# Fitting a small helical binder to a fungal NAD(P)-binding protein

How do you grip a surface of aromatic and aliphatic side chains interspersed with positive charges? Covering greasy groups is generally favorable, but any polar group stripped of its water needs a new partner. That is the problem posed by our target, a fungal NAD(P)-binding domain-containing protein.

Here is the target: MAIHAYLSGSTGLVGSHILATLANTSGFSSITTFGRRAPPSPPTSATFTPLTNSDSSRWKDQLSSQLSRSSAGGAVFFSALGTTRAKAGGLEAQRKIDHDLPVSLATGLAADKHQERKVFVLISSAGASTSSLFPYSRMKGDTEAAVEALEGLAHVVILRPGLIVGTRRQEDSRPTEYVARCVANFMGKVLGNWGKDFWAQDAEVIARAAVSAGVRCAEGGVKERVWVLGQSDIVRLGRTEWGKKN

And here is our starting minibinder, 70 residues long: DEYFRRVKRRFRRALRRARRAIRRAQREGSDESFSRARRAMRDLANLLAQIAADYPDPGDADAFFERLLR

Here is the predicted structure of the unmutated complex.
């Protein structure tokens, strides 16, 4: 059975690692990315298709077209979309990227009639809840709830990673990384040496967990329609079990 | 205000849990006690991350964190 991978947010920290993981994982017949710009380190595979459009309202239609043109089988969409309030220009603008766009793409996937098994993998965050005191966490919770409510998805995988710190790549100037450094510094201030490194999650581990869970769902190895992965589940799939298979 | 008071209360509780778990791990030295300390520190870090995620830039998050200590 053909399994097709689709990815939004491929230029972000987690998303770039998902793309790299997909490119190094056998079993995907194709990889399609949706973005305003092409990924900076694109796979060289002939089955990689970078779709670029600065108007993200068009991405749902691009997805629908790609789904209908692909061989019938499984479709796994990885959503690693996110921005900061500052970069977006306010909370309403941030919601369009962190909530509306992933929901729109999930809706397009759910509505497809060509693919036999449709899986949506959402990168959320620890503490995401529709009832959260914190607006950001509430927005992520709203996104989770909206995607879960869609009919037509065989599985919804929700990853809730904690704070991502300590990039091992050449770039560490992204806005979320500044927030991570503020938290790490303050943890050290209030807890001393114990506050260092015990709580960090590696973007590569998150990406491997996302891809592993997506593949398991597409292959029919998962019973749950909605599968929530917390920090310990992410480490289990993305580090512990990943190392045994690879 | 009420938002800050609610946040500060959550922060103080999470900090107390982390400090208590750390002291227990230092005293007992068992795998179980280290695991509990790790979880408590993760909970505190995740709370701080949720707070910071709603600020436009890192300087504002730093200022808010300093207010929590007062």
């Amino acid at each position: 059975m053909a399994i097709h991978a689709y990815l939004s947010g491929s230029t972000g920290l987690v998303g770039s690692h998902i793309l790299a993981t997909l490119a190094n994982t056998s079993g995907f017949s194709s990889i399609t990315t949706f973005g305003r710009r092409a990924p900076p380190s694109p796979p060289t595979s002939a089955t990689f298709t970078p779709l670029t459009n600065s108007d993200s309202s068009r991405w749902k239609d691009q997805l629908s077209s790609q789904l209908s043109r692909s061989s019938a089988g499984g479709a796994v969409f990885f959503s690693a979309l996110g921005t900061t309030r500052a970069k977006a220009g306010g909370l309403e603008a941030q919601r369009k990227i962190d909530h509306d766009l992933p929901v729109s793409l999930a809706t397009g996937l759910a509505a497809d009639k060509h693919q036999e098994r449709k899986v949506f993998v959402l990168i959320s965050s620890a503490g995401a809840s529709t009832s959260s005191l914190f607006p950001y966490s509430r927005m992520k919770g709203d996104t989770e709830a909206a995607v879960e409510a869609l009919e037509g998805l065989a599985h919804v995988v929700i990853l809730r990673p904690g704070l991502i710190v300590g990039t091992r790549r050449q770039e560490d100037s992204r806005p979320t990384e500044y927030v991570a450094r503020c938290v790490a510094n303050f943890m050290g201030k209030v807890l001393g040496n114990w506050g260092k490194d015990f709580w960090a999650q590696d973007a590569e581990v998150i990406a491997r967990a996302a891809v592993s869970a997506g593949v398991r769902c597409a292959e029919g190895g998962v019973k749950e329609r909605v599968w929530v992965l917390g920090q310990s589940d992410i480490v289990r799939l993305g580090r512990t079990e990943w190392g045994k298979k690879n | 205000d009420e938002y800050f008071r609610r946040v500060k209360r959550r922060f103080r509780r999470a900090l107390r849990r982390a400090r208590r778990a750390i002291r227990r791990a230092q005293r007992e030295g068992s795998d179980e006690s280290f695991s509990r300390a790790r979880r408590a520190m993760r909970d505190l870090a995740n709370l701080l991350a949720q707070i910071a995620a709603d600020y436009p830039d890192p300087g504002d998050a730093d200022a808010f964190f300093e207010r929590l200590l007062r």

Every structure and binding outcome here comes from computation, not measurement. Each design alters the best sequence so far, which we call the parent sequence. Positions up to 70 refer to the binder, and all the target residues we meet have higher numbers.

## 1. R38→I and L69→E

In helix 2, R38 rests on target F198; in helix 3, L69 touches F186 and K189. Predicted engagement of the target wanes with these substitutions. I38 keeps its contact, and E69 even adds a salt bridge to K189. Perhaps a carboxylate beside F186 is costly, but either change could be responsible.

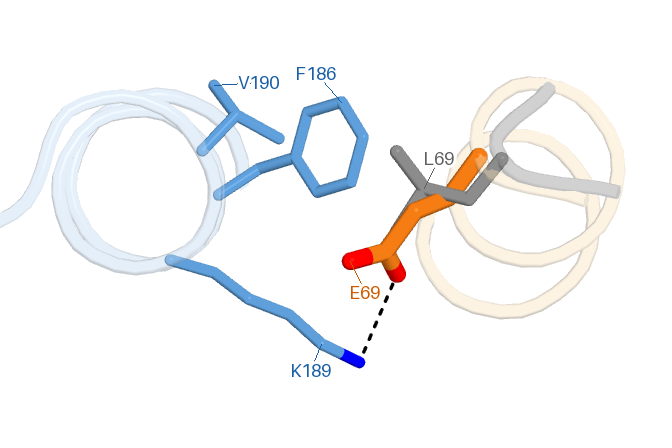
L69→E near target F186, K189 and V190, with the old binder overlaid on the new pose (old side chain gray, new orange, target residues blue). The close-ups each come from a single predicted structure, whose polar contacts are dashed; the text counts only contacts that most of the models share.

## 2. L48→Y and A53→L

Along helix 2, L48 nestles among target V183, F186 and M187, while A53 meets Y136. This design should bind far less avidly than the parent sequence. No reliable pose emerges, so we can only suspect that the added bulk crowds the interface.

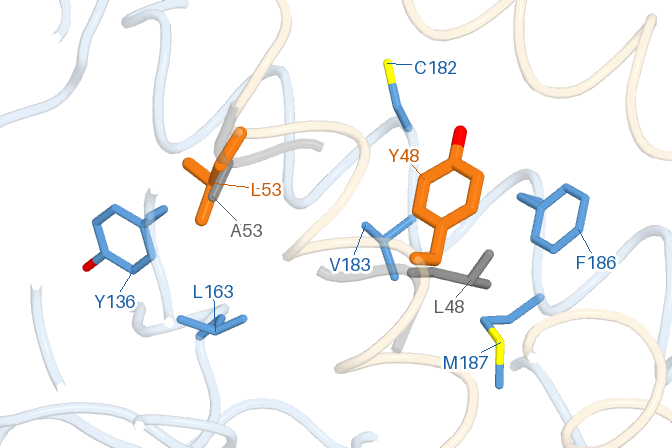
L48→Y and A53→L with target Y136, V183, F186 and M187.

## 3. A18→L and E66→H

A18, in helix 1, touches target L191, and E66, in helix 3, pairs with K189. So here's the prediction: this variant binds worse. L18 still reaches L191, but the salt bridge disappears, and binder L15 and R19 lose their contacts with V190. Either loss might matter.

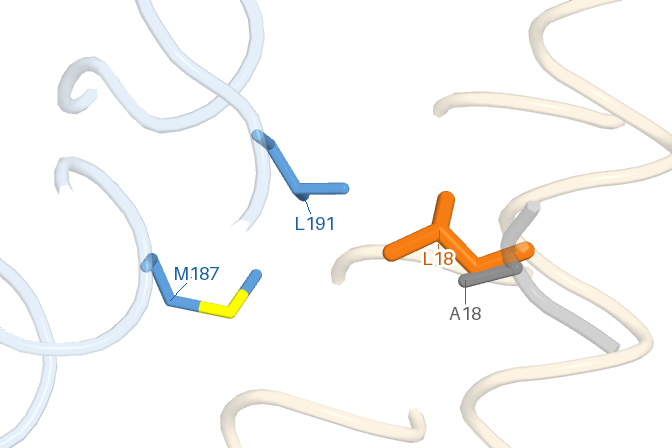
A18→L beside target M187 and L191.

## 4. M41→E and D62→T

M41, in helix 2, lies against target L191, W194 and F198; D62, in helix 3, grazes C182. Once both substitutions are introduced, the binder becomes tighter in the prediction, giving us a new parent sequence. E41 now meets M187, F198 and W199, while T62 remains peripheral. Binder A37 gains W194 and R42 gains Q231, so the benefit may come from helix 2 settling differently.

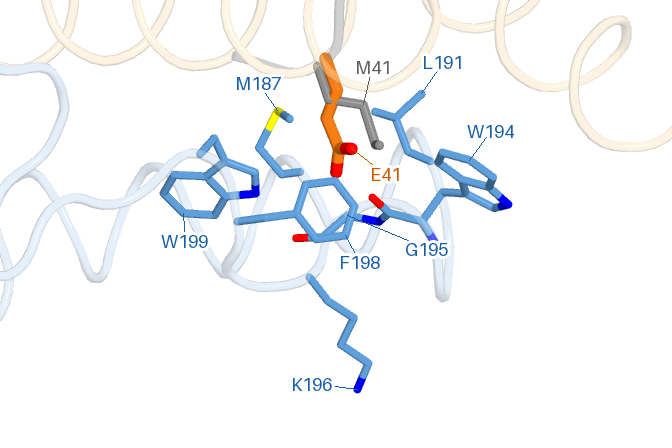
M41→E among target M187, L191, W194, F198 and W199.

## 5. N46→W and E66→V

N46, in helix 2, touches target A126 and hydrogen-bonds to Q231, while E66 pairs with K189. With these substitutions, the binder is expected to bind far less avidly. There is no dependable pose to inspect. Tryptophan may overfill the asparagine's niche, and valine cannot form a salt bridge.

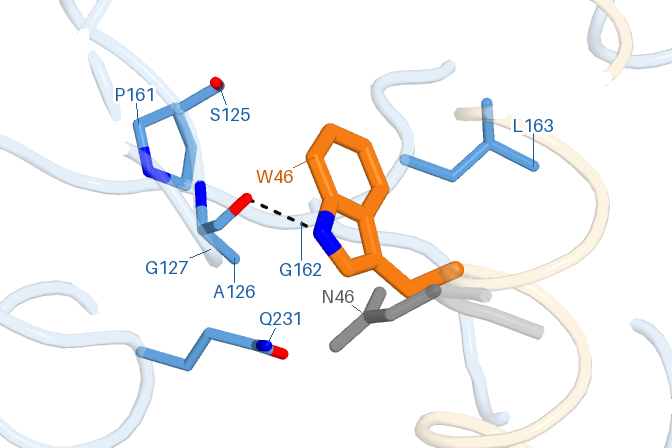
N46→W near target A126, G127, L163 and Q231.

## 6. Q26→E, E41→Q and D57→S

Q26, in helix 1, skims target W194; E41 touches M187, F198 and W199; and the loop backbone at D57 hydrogen-bonds to Y178. Modelled engagement intensifies, and we carry all three substitutions forward. S57 has no lasting contact, but E26 hydrogen-bonds to W194, and Q41 bonds to that tryptophan's backbone while touching L191. Satisfying the polar groups of W194 plausibly helps.

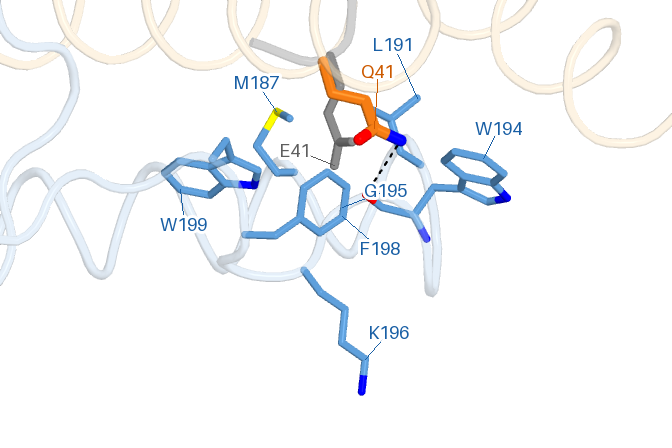
E41→Q among target M187, L191, W194, F198 and W199.

## 7. A18→L

Now we change only A18, which faces target L191. This binder should bind less avidly than the parent sequence. Leucine keeps the contact, but binder L15 loses V190, I22 loses L191 and R42 loses Q231. The larger side chain probably props its neighbors away from the target.

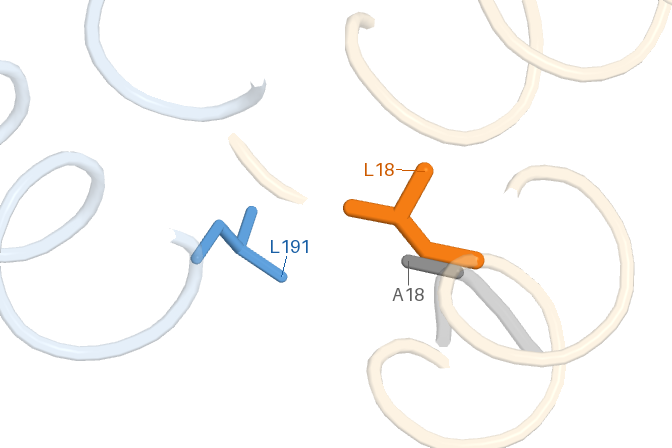
A18→L beside target L191.

## 8. D54→A

At the end of helix 2, D54 forms a salt bridge with target R85, touches P135 and Y136, and hydrogen-bonds to the Y136 backbone. Here's the computed verdict: the variant binds much worse. Alanine offers only a backbone hydrogen bond to R85. Since nothing else is substituted, the carboxylate looks like a real anchor.

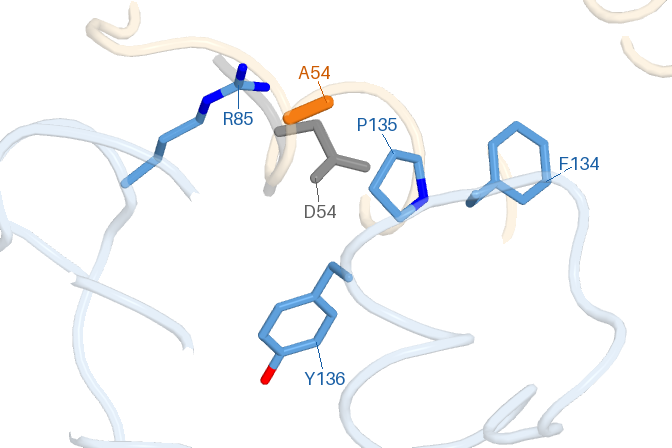
D54→A with target R85, F134, P135 and Y136.

## 9. P58→E and A61→V

In helix 3, P58 leans on target Y178, and A61 scarcely reaches C182. With both substitutions in place, we get a tighter predicted binder, which becomes the parent sequence. E58 forms a salt bridge with R181, V61 covers Y178 and C182, and the binder's Y55 backbone bonds to Y178. Charge pairing and fuller packing may both contribute.

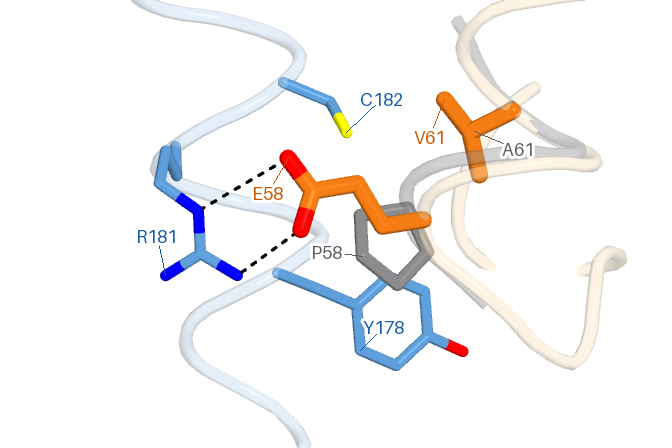
P58→E and A61→V near target Y178, R181 and C182.

## 10. R19→K, L48→D and A52→M

R19, in helix 1, hydrogen-bonds to the target's V190 backbone. In helix 2, L48 contacts V183, F186 and M187, and A52 meets V179. This binder is predicted to bind far less avidly. K19 loses the hydrogen bond, D48 loses F186, and M52 stays on V179. Burying aspartate in a greasy patch is my main suspect, though it is not tested alone.

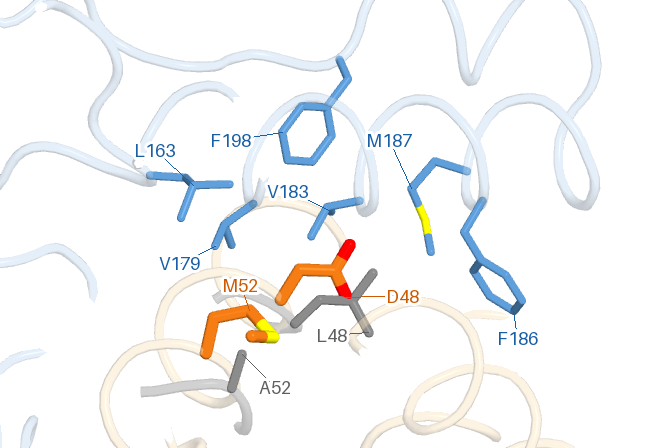
L48→D and A52→M with target V179, V183, F186 and M187.

## 11. A25→W, I51→K and P56→M

A25, in helix 1, touches target W194; I51, in helix 2, touches F134; and loop residue P56 brushes R85, A86 and Y178. Computed engagement falls sharply. W25 retains W194 and M56 stays marginal, but K51 finds no stable partner, and binder Y3 and R6 release L133. Uncovering L133 and F134 could explain the drop.

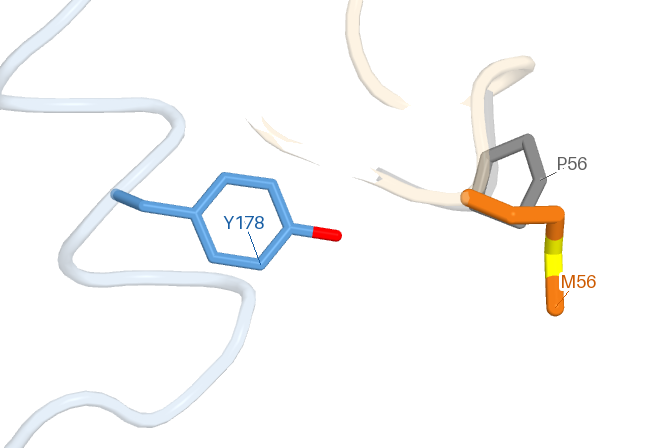
P56→M near target Y178, with the old binder overlaid on the new pose.

## 12. F11→H and Y55→N

F11, in helix 1, sits against target F186, and loop residue Y55 bonds through its backbone to Y178. This design should bind much less avidly than the parent sequence. Both interactions survive, so the contacts explain little. Polar replacements might weaken the hydrophobic packing or the binder's own fold.

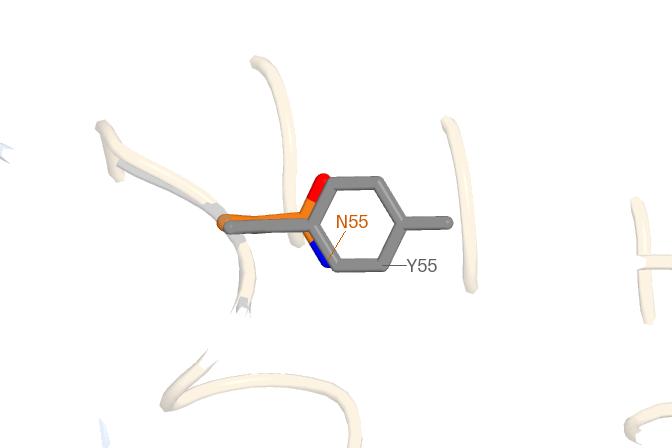
Y55→N, with no target residue near enough to draw.

## 13. R10→L

R10, in helix 1, lies against target L133. So here's the prediction: this variant binds better, and we keep it. L10 only brushes L133 and F134, while binder R38 gains packing against F198 and D54 against R85. Removing a charge beside nonpolar residues may help, but the local contacts don't settle it.

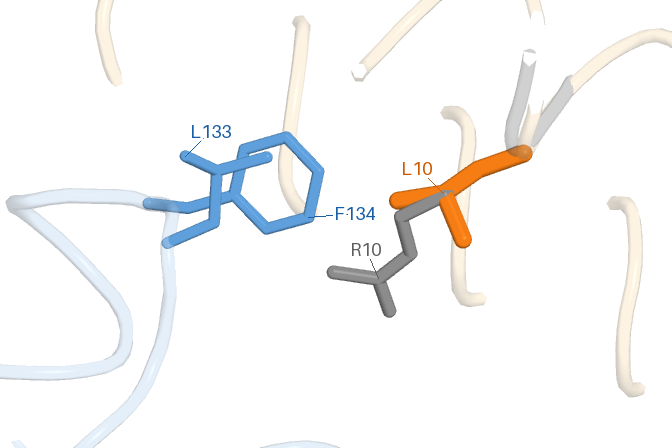
R10→L beside target L133 and F134.

## 14. A53→I, E58→A and F65→Q

A53 touches target Y136, E58 pairs with R181, and F65, in helix 3, spans C182, V183 and F186. Once these substitutions are introduced, the modelled binder becomes weaker. I53 adds T176 and V179, but A58 forfeits the salt bridge. Q65 bonds to the C182 backbone and loses V183. The losses along helix 3 may outweigh the gains.

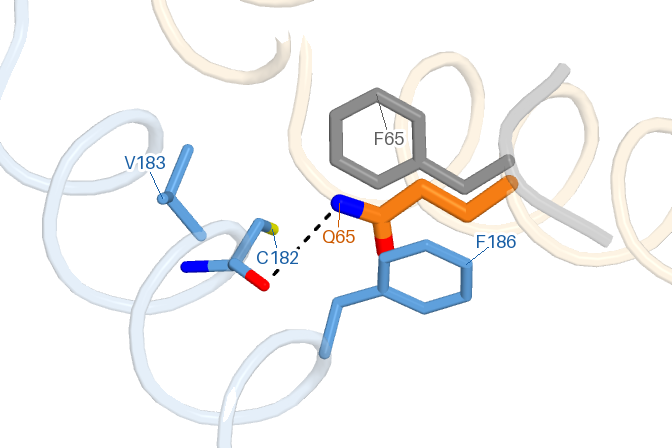
F65→Q with target C182, V183 and F186.

## 15. R42→S and L44→I

In helix 2, R42 rests on target Q231, and L44 on M187 and L191. With this pair, the binder is expected to bind less avidly. S42 hydrogen-bonds to Q231, but I44 no longer reaches L191. Isoleucine branches closer to the backbone and may fit less well, although serine could share the blame.

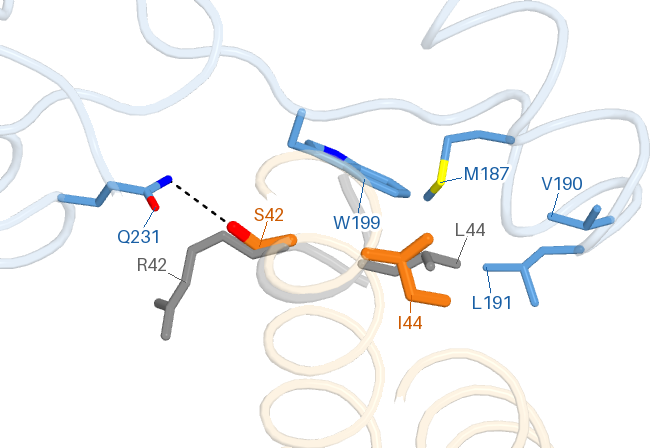
L44→I and R42→S with target M187, L191, W199 and Q231.

## 16. L15→Q, L48→I and A53→R

L15, in helix 1, meets target V190; L48 contacts V183, F186 and M187; and A53 touches Y136. Predicted engagement drops steeply. All those contacts persist and R53 adds V179, though binder E26, R38 and D54 lose packing. The cause is unclear, but polar groups against these valines may be expensive to bury.

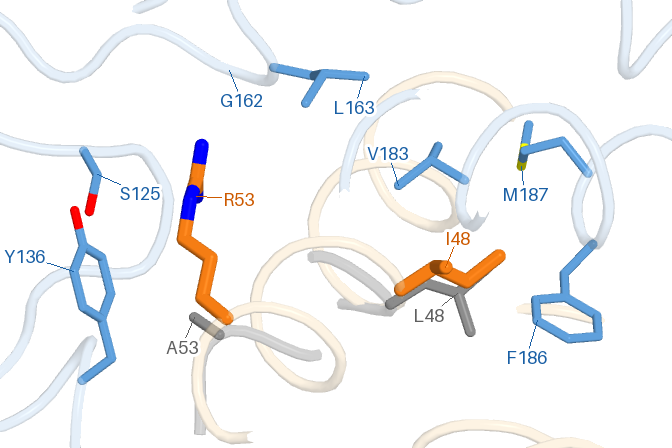
L48→I and A53→R with target Y136, V183, F186 and M187.

## 17. Q41→I, P56→A and L69→A

Q41 hydrogen-bonds to the target's W194 backbone, P56 skims R85, A86 and Y178, and L69 touches F186 and K189. This binder should bind about as avidly as the parent sequence, which we retain. I41 contacts L191, W194, F198 and W199, A56 meets R85, and A69 keeps only F186. Broader nonpolar packing may offset the lost hydrogen bond.

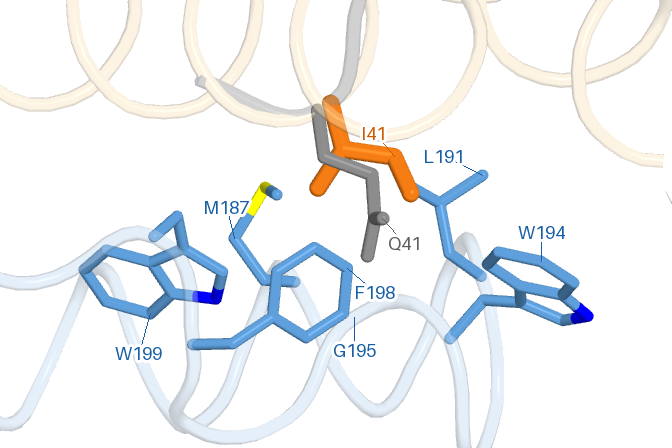
Q41→I among target L191, W194, F198 and W199.

## What this target wants

Our best design overall is the thirteenth: DEYFRRVKRLFRRALRRARRAIRRAEREGSDESFSRARRAQRDLANLLAQIAADYPSEGDVTAFFERLLR

It carries R10→L, Q26→E, M41→Q, D57→S, P58→E, A61→V and D62→T. Its interface is confidently modelled, and it is predicted to bind far better than the start.

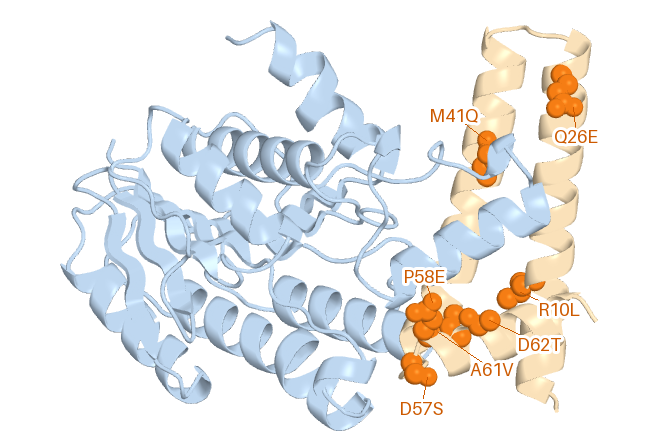
The final complex, with the target pale blue, the binder pale orange and side chains that differ from the start as orange spheres.

The predictions favor a closely fitted nonpolar face: binder L44 and L48 against the target helix bearing M187, F11 and F65 against F186, L15 against V190, and I51 against F134. Around that face, they favor well-placed polar groups, most clearly D54 at target R85 and the Y136 backbone. The best design also offers N46 to Q231, E26 and Q41 to W194, and E58 to R181, with V61 packing nearby. Position 41 appears to accept isoleucine too.

Only the preferences for aspartate over alanine at 54, alanine over leucine at 18 and leucine over arginine at 10 rest on single substitutions; the others are inferred from combinations. With that caution, the predictions favor keeping positions 18 and 53 small, avoiding extra bulk at 46 and 48, and keeping charged or polar side chains out of the nonpolar face.